# Antibody side chains at the surface of a LuxR-type domain

The target is an HTH luxR-type domain-containing protein from Bacteroidota.

Target sequence: MYTGRYWVHLNMHHIPFSAPSVIVFNQRELMILNMIAEGLTNKEIGEKVFSSKRTVDSIRISMLRKSKSRNTAALIACSFRLGILT

Starting antibody Fv, numbered sequentially along each chain: VH: EVQLEESGPELVRPGTSVKISCKASGYTFTDYIIGWVKQRPGHGFEWIGDILIGDGIVTNNEKFRGKAILTADTSSSTAYMQLSSLTSEDSAVYFCARLEEFDSALDYWGQGTSVTVSS VL: DIVLTQAAFSNPVTLGASASISCRSSKSVVDDDGDSYLYWYLQKPGQSPQLLIYQVSNLHSGAPDRFSGSGSGTDFTLRISRVEAEDVGVYYCAQGLNLILTFGGGTKLEIK

The predicted pose of the binder on its target:
Amino acid sequence: MYTGRYWVHLNMHHIPFSAPSVIVFNQRELMILNMIAEGLTNKEIGEKVFSSKRTVDSIRISMLRKSKSRNTAALIACSFRLGILT
Amino acid sequence: EVQLEESGPELVRPGTSVKISCKASGYTFTDYIIGWVKQRPGHGFEWIGDILIGDGIVTNNEKFRGKAILTADTSSSTAYMQLSSLTSEDSAVYFCARLEEFDSALDYWGQGTSVTVSS
Amino acid sequence: DIVLTQAAFSNPVTLGASASISCRSSKSVVDDDGDSYLYWYLQKPGQSPQLLIYQVSNLHSGAPDRFSGSGSGTDFTLRISRVEAEDVGVYYCAQGLNLILTFGGGTKLEIK
């Protein structure tokens, strides 16, 4: 527990993410996020989750917006740093 | 039989909002996408956006971002489009249509909702 | 921005003859996987549009089999064999590449 004036100022976001600290991905989003981190294409992911690559792309874009990430690389980095991915 | 039934015609004042409904039947609502399309004489068809019903994810045409808000109620199998800050440019017929996920085709269309914005 | 260009009117045809309607795209409608996102819709007078052809050449199950689609690159054609009176209306091509839908201006089928 921190009671000094600088703990919040000096907390460990010296490398600030653009994303809020509260990001909620549902089970389907988490499955797709893991597959993106493994390097699968939208088509390959769609085949594995029985969805179109269009649907996978829509979900990817939604995750980018939720995390305020500029691109997929930023999404993955943010997800590891927040402990969403391990 | 797949059917999309839109709400009735709207006559509204500029600066107000309107909400159009699209009730789906004859298929599993959450398995499909609902798209919204605007038709005006001389302007053809303009895609407004679509909503992935099962996930609640919206894709907007940037021209309509801030103008149109797309939502759905899975318990009533109904999609909605709310248009805000209405002007005469918003006077049109608005269609909802079912977008097939794998081929991206608009395979079934509602009957259209006429919106007239008059001062 | 992908622009689809159609002539406003078809060449007039007699009932029972064949008709062709052209659509030209300003850019390719093919994605990285080779899938083409070109569609044809018919709007009959006073009705909602109906899907005829999806992904260039696939006939929608609710469309009469006298409709066929073809094309490559940026030039696409809808063909109607044995035109019937019920085929009167405006034919729109559309594209859906990269989650963005755009429509051609429509071609009105004229029957003599």
């Amino acid at each position: 527990m921190y009671t000094g004036r600088y703990w919040v100022h000096l907390n460990m976001h010296h490398i600030p993410f653009s994303a809020p600290s509260v990001i909620v991905f549902n089970q389907r989003e988490l499955m797709i996020l893991n597959m993106i981190a493994e390097g699968l294409t939208n088509k390959e992911i769609g085949e594995k989750v029985f969805s179109s690559k269009r649907t996978v792309d829509s979900i990817r874009i939604s995750m980018l917006r939720k995390s305020k990430s500029r691109n997929t690389a930023a999404l993955i980095a943010c997800s590891f740093r927040l402990g969403i991915l391990t | 039989e797949v059917q999309l039934e839109e709400s009735g015609p709207e006559l509204v004042r500029p600066g107000t909002s309107v909400k159009i409904s699209c009730k789906a039947s004859g298929y599993t609502f959450t398995d499909y996408i609902i798209g919204w399309v605007k038709q005006r004489p001389g302007h053809g068809f303009e895609w407004i956006g679509d909503i992935l019903i099962g996930d609640g994810i919206v894709t907007n045409n940037e021209k309509f971002r801030g103008k149109a808000i797309l939502t759905a109620d899975t318990s009533s199998s109904t999609a909605y489009m709310q248009l805000s800050s209405l002007t005469s440019e918003d006077s049109a017929v608005y269609f909802c249509a079912r977008l097939e996920e794998f081929d991206s085709a608009l395979d079934y269309w509602g009957q259209g909702t006429s919106v007239t914005v008059s001062s | 921005d992908i622009v689809l260009t159609q002539a406003a009117f078809s060449n007039p045809v007699t009932l029972g003859a064949s008709a062709s309607i052209s659509c030209r795209s300003s850019k390719s409608v093919v994605d990285d996987d080779g899938d083409s996102y070109l569609y044809w819709y018919l709007q009959k007078p006073g009705q909602s549009p109906q899907l005829l052809i999806y992904q260039v050449s696939n006939l929608h199950s609710g469309a009469p089999d006298r409709f066929s689609g073809s094309g490559s690159g940026t030039d696409f054609t809808l063909r109607i064999s044995r035109v019937e009176a019920e085929d009167v209306g405006v034919y729109y091509c559309a594209q859906g590449l990269n989650l963005i839908l755009t429509f051609g201006g429509g071609t009105k089928l004229e029957i003599k």

All structures and binding effects described here are computed predictions, and none comes from a measurement.

## The heavy loops and light 99

The first step swaps S to D at heavy position 104, in CDR-H3, where the serine only grazes target R54. Next to the starting design, the variant is predicted to bind about equally well, so the start remains the template, the best design so far. The aspartate hydrogen-bonds to target S52 and rests against R54, but heavy E101 rearranges its own bonds to S52, so gains and losses may cancel.

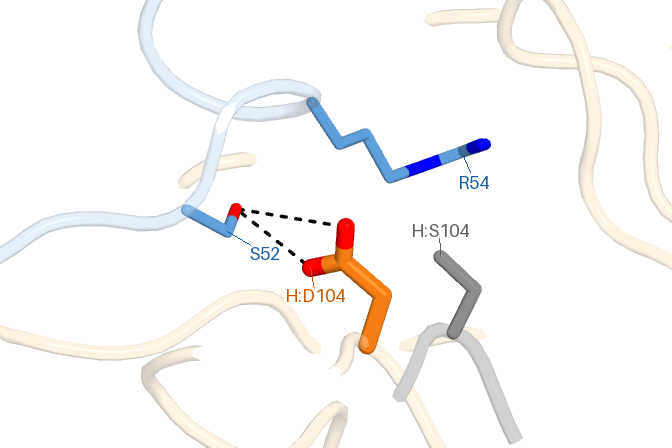
Heavy S to D at position 104 near target S52 and R54, with the old side chain gray, the new one orange and target residues blue. Dashes in these pictures mark polar contacts in a single prediction; the text counts only contacts that most of the models share.

Step 2 swaps D to L at heavy position 50 and F to Y at heavy position 102. D50 forms a salt bridge with target R54, and F102 lies against target S51 and S52. Predicted affinity after these swaps stands far below that of the template, and no reliable pose emerges. Leucine cannot pair with arginine's charge, a plausible cause, though the tyrosine may contribute.

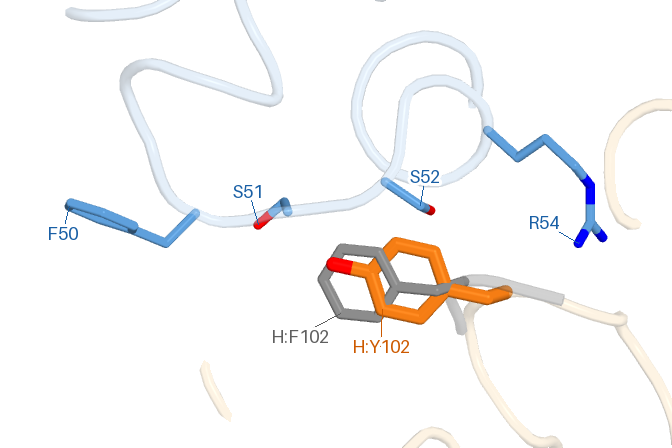
Heavy F to Y at position 102, with target F50, S51, S52 and R54.

Step 3 swaps L to Y at heavy position 52 and L to K at light position 99. The heavy leucine touches target T55, and the light one touches target R54, D57 and S58. The thing to know about this pair is that it greatly weakens the modelled interaction, leaving the pose uncertain. Tyrosine may be too bulky, or lysine may be repelled by R54.

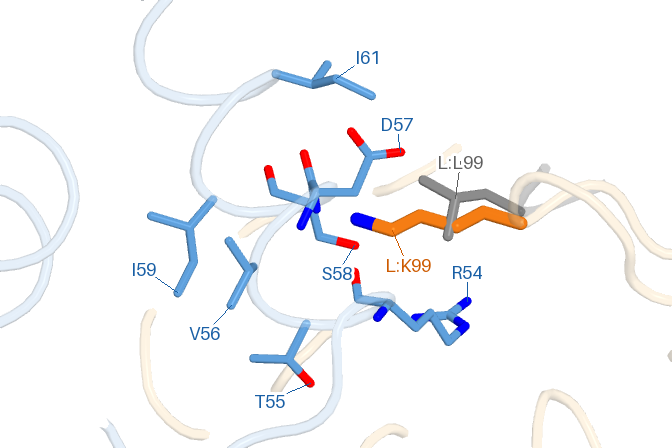
Light L to K at position 99, laid onto the earlier design's pose, with target R54 through I59 and I61.

Step 4 swaps D to N at heavy position 55 and E to Y at heavy position 101. D55 makes a salt bridge with target R28, while E101 hydrogen-bonds to target S52 and T55. Next to the template, this variant is predicted to bind far worse, with no trustworthy placement. Both swaps remove a negative charge, and either loss could be responsible.

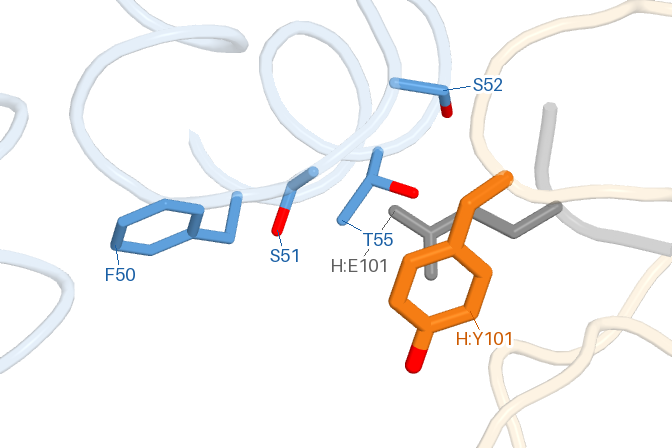
Heavy E to Y at position 101, with target F50, S51, S52 and T55.

Step 5 swaps L to W at heavy position 99 and S to D at heavy position 104. The leucine leans on target R54, which the serine just brushes. Computed affinity stands above that of the template, and both swaps carry forward.

W99 keeps the R54 contact, while D104 touches the target only lightly. Heavy I33 and the backbone of light G96 now engage R54, and light Y37 hydrogen-bonds to target K53, although heavy E101 and F102 lose some contacts. Since D104 alone made little difference, tryptophan probably drives the gain, alone or together with it. A broad aromatic ring suits arginine's flat, charged end.

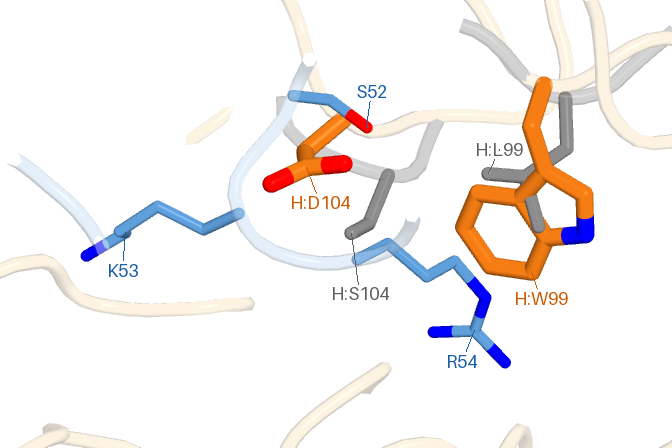
Heavy S to D at position 104 and L to W at position 99, the earlier binder laid onto the variant's pose, with target S52, K53 and R54.

## Along the target helix from K53 to S62

Step 6 swaps D to N at light position 35 and L to N at light position 99. D35 forms a salt bridge with target K53. L99 lies against target R54 and D57 and hydrogen-bonds to R54 through its backbone. Together, the swaps weaken the predicted interaction. N99 adds a hydrogen bond to target S58 and touches I61, but N35 makes no lasting contact, and light D33 also lets go of K53. The lost charge pairing may matter, as may the lost leucine.

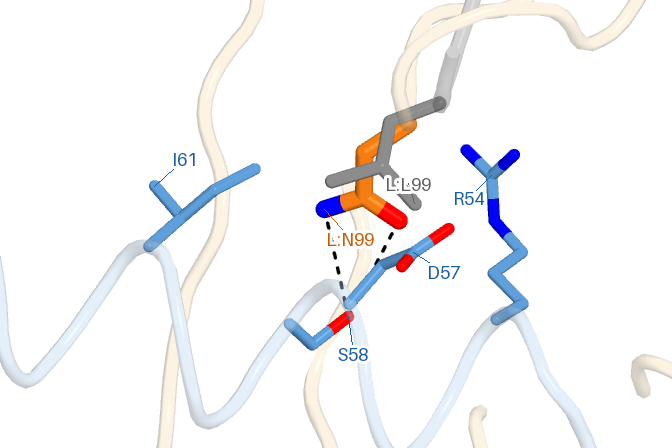
Light L to N at position 99, with target R54, D57, S58 and I61.

Step 7 swaps only L to Q at light position 99, the leucine against target R54 and D57. Next to the template, the variant is expected to bind worse. Glutamine keeps those contacts, reaches target I61 and hydrogen-bonds to S58, while heavy I57 loses touch with S58. More contacts need not mean tighter binding: a polar group must shed water to enter an interface, and the new bond may not repay that cost.

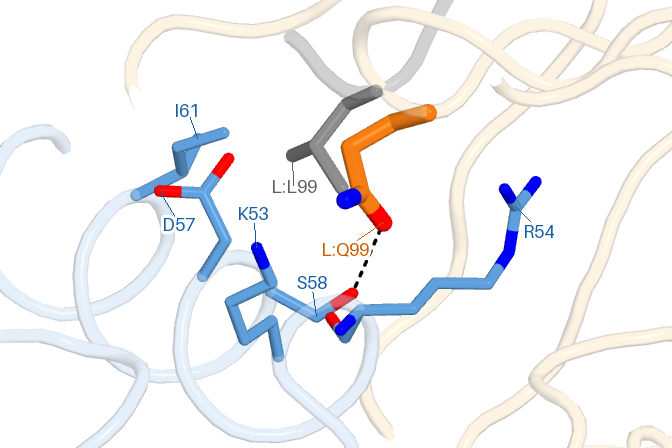
Light L to Q at position 99, with target K53, R54, D57, S58 and I61.

Step 8 swaps L to A at heavy position 52, in CDR-H2, where leucine nestles against target T55 and I59. Modelled affinity stands far below that of the template, and the pose becomes unreliable. As the sole swap, it shows that this position matters. Alanine is probably too short to cover the same nonpolar surface.

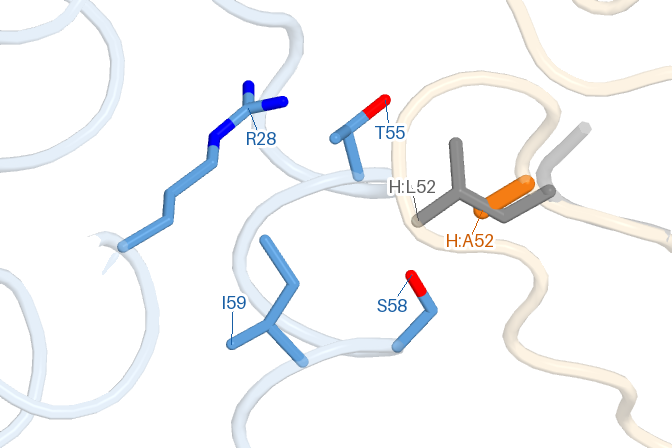
Heavy L to A at position 52, with target R28, T55, S58 and I59.

Step 9 swaps T to I at heavy position 59 and L to D at light position 99. The threonine skims target S58, and the leucine contacts target R54 and D57. The predicted effect is a weaker interaction. The isoleucine reaches target S58 and I61. The aspartate gains a salt bridge with R54 and a hydrogen bond to S58, but sits near the like charge of D57. That repulsion, or the loss of heavy L52's contact with target T55 and heavy I33's with R54, may outweigh the gains.

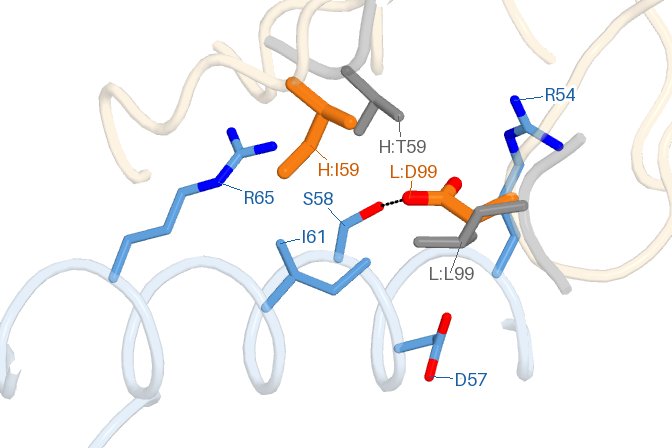
Light L to D at position 99 and heavy T to I at position 59, with target R54, D57, S58, I61 and R65.

Step 10 swaps L to F at heavy position 52 and D to E at light position 35. The leucine meets target T55 and I59, and the aspartate pairs with target K53. Next to the template, the variant is predicted to bind far worse and cannot be placed with confidence. The longer acid may contribute, but the result echoes the tyrosine and alanine variants, suggesting that heavy 52 needs something close to leucine's size and shape.

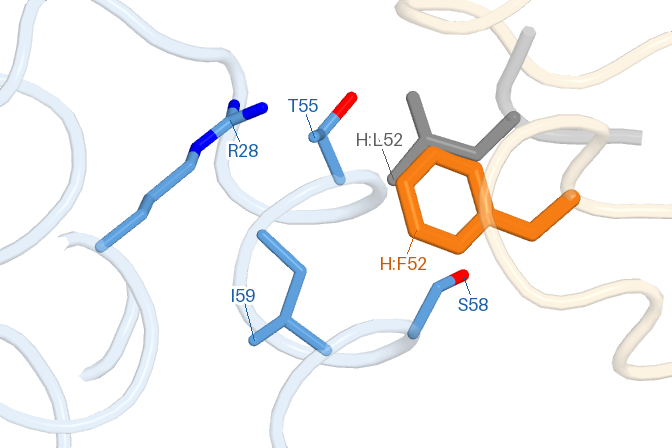
Heavy L to F at position 52, with target R28, T55, S58 and I59.

## The loops around target K53 and R54

Step 11 swaps D to L at light position 31, another salt-bridge partner of target K53. Predicted affinity stands below that of the template. The leucine finds no stable contact, light D33 loses its bridge to K53, and heavy E101 loses its hydrogen bonds to target S52. Light Y37 does settle against K53. As in step 6, removing one acid is accompanied by a neighbour disengaging, so the CDR-L1 aspartates probably work as a group.

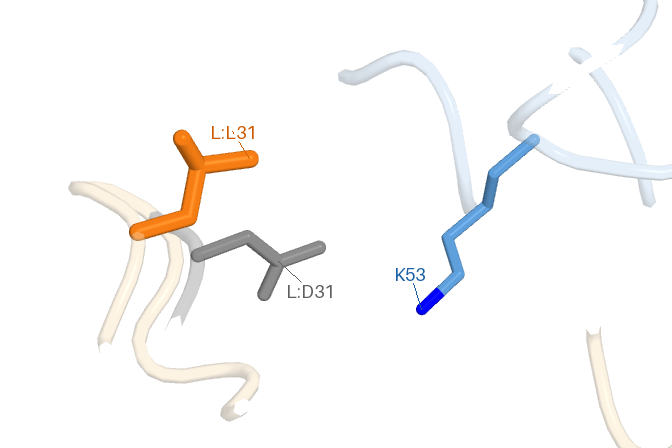
Light D to L at position 31, with target K53.

Step 12 swaps E to Q at heavy position 101 and D to I at heavy position 104. E101 touches target S51 and hydrogen-bonds to S52, while D104 sits loosely beside target S52, K53 and R54. These swaps greatly weaken the computed interaction, and no dependable pose results. Stripping negative charge from CDR-H3 beside a basic patch is a likely reason, though the two effects cannot be separated.

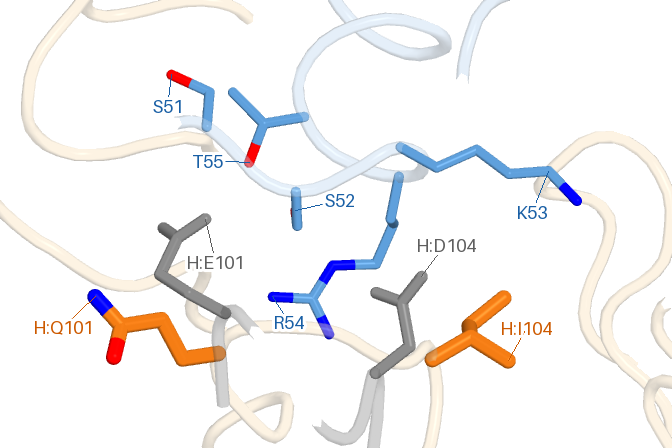
Heavy E to Q at position 101 and D to I at position 104, with target S51 through T55.

Step 13 swaps L to N at light position 99 and I to F at light position 100. L99 rests on target R54 and D57, and I100 only just reaches R54. Next to the template, this variant is expected to bind worse. Asparagine hydrogen-bonds to target R54 and S58, while phenylalanine makes no steady contact. Either could be at fault, but the result fits a preference for a nonpolar side chain at light 99.

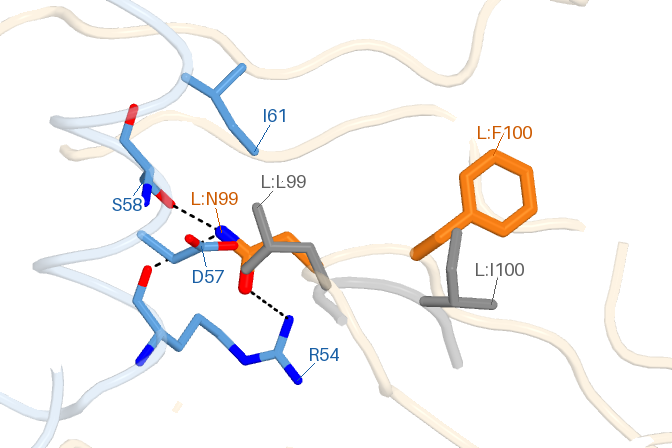
Light L to N at position 99 and I to F at position 100, with target R54, D57, S58 and I61.

Step 14 swaps D to P at light position 33 and L to R at light position 101. D33 touches target K43 and forms a salt bridge with K53, and L101 grazes target R54. Predicted affinity stands far below that of the template, with the pose in doubt. Proline removes an acid and constrains the loop, while arginine brings positive charge near R54. Either could be costly.

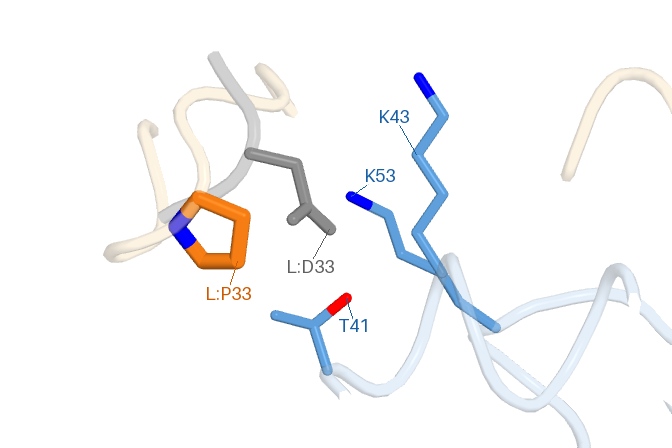
Light D to P at position 33, with target T41, K43 and K53.

Step 15 swaps I to M at heavy position 33, in CDR-H1, where isoleucine presses against target R54. The thing to know about this swap is that it strengthens the predicted interaction, so it joins the template. Methionine touches the same arginine. Elsewhere, heavy D104 gains a hydrogen bond to target S52, heavy F102 meets target F50, and heavy E101 trades its S52 bonds for one between backbones. The contacts do not clearly explain the gain, though a flexible, unbranched side chain may fit around R54 more easily.

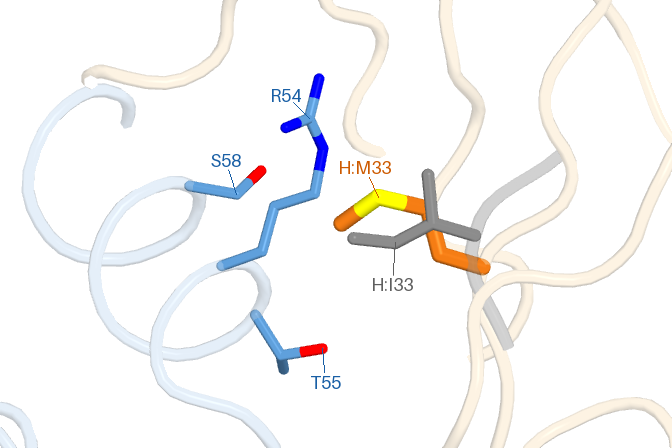
Heavy I to M at position 33, with target R54, T55 and S58.

## The patches at target R28 and R54

Step 16 swaps D to E at heavy position 55 and G to Q at light position 96. D55 forms a salt bridge with target R28, and the backbone of G96 hydrogen-bonds to target R54. Next to the template, the variant is predicted to bind better, and both swaps carry forward.

Glutamate keeps the R28 bridge, hydrogen-bonds to target N26 and touches E29 and I59. Q96 only brushes R54, and the backbone bonds from light 96, light I100 and heavy E101 to the target disappear. The longer reach of the acid is an appealing explanation, but neither swap is tested alone.

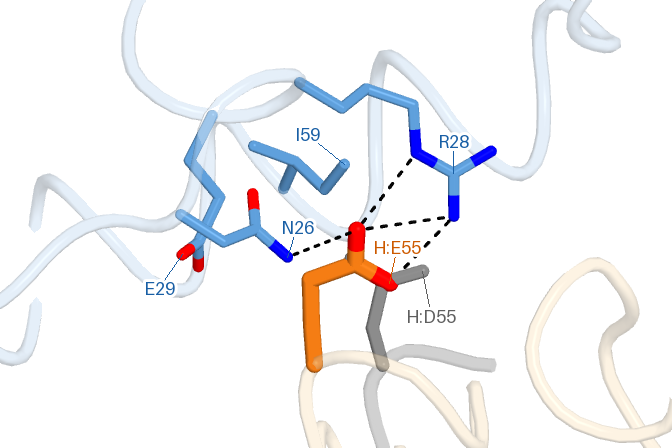
Heavy D to E at position 55, with target N26, R28, E29 and I59.

Step 17 swaps D to S at heavy position 50 and I to Y at light position 100. D50 holds its salt bridge with target R54, which I100 touches only faintly. Modelled affinity stands far below that of the template, and no convincing pose is found. As in step 2, losing the acid opposite R54 is a likely cause, although tyrosine's bulk may also count.

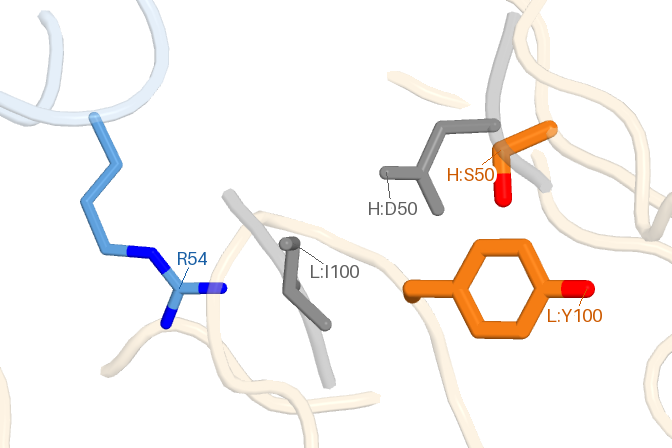
Heavy D to S at position 50 and I to Y at position 100, with target R54.

## What the target wants from a binder

The best design comes from step 16. Its heavy chain carries I to M at position 33, D to E at 55, L to W at 99 and S to D at 104, and its light chain carries G to Q at 96. It is predicted to bind far better than the start, with moderate confidence in the modelled interface.

Its sequence: VH: EVQLEESGPELVRPGTSVKISCKASGYTFTDYMIGWVKQRPGHGFEWIGDILIGEGIVTNNEKFRGKAILTADTSSSTAYMQLSSLTSEDSAVYFCARWEEFDDALDYWGQGTSVTVSS VL: DIVLTQAAFSNPVTLGASASISCRSSKSVVDDDGDSYLYWYLQKPGQSPQLLIYQVSNLHSGAPDRFSGSGSGTDFTLRISRVEAEDVGVYYCAQQLNLILTFGGGTKLEIK

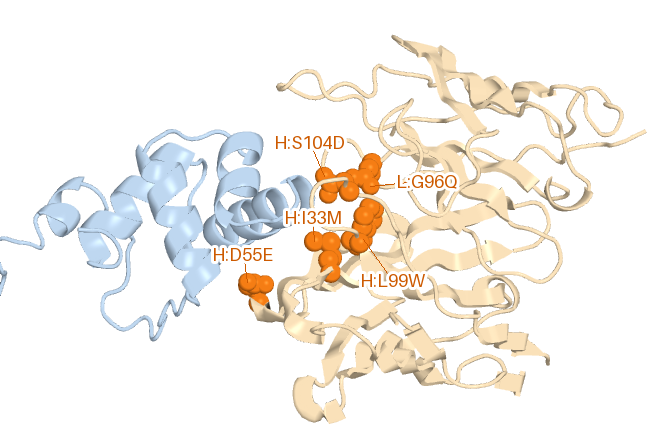
The whole final complex, with the target pale blue, the binder pale orange and the side chains that differ from the start as orange spheres.

The predictions favor acids facing the target's basic residues: heavy D50 at R54, heavy E55 at R28, and light D31, D33 and D35 at K53, supported by light Y37. Heavy D104 hydrogen-bonds to target S52, though it brings no clear gain alone. Of these acids, only light D31 is removed in isolation, so the evidence for the others is less direct.

They also favor well-fitted nonpolar side chains. Heavy M33 and W99 and light L99 surround target R54, heavy L52 covers target T55 and I59, and heavy I57 meets target I59 and S62.

The predictions argue against removing acids near the basic patches, shrinking or enlarging heavy L52, and trading light L99 for a polar or charged residue, even one that adds a hydrogen bond.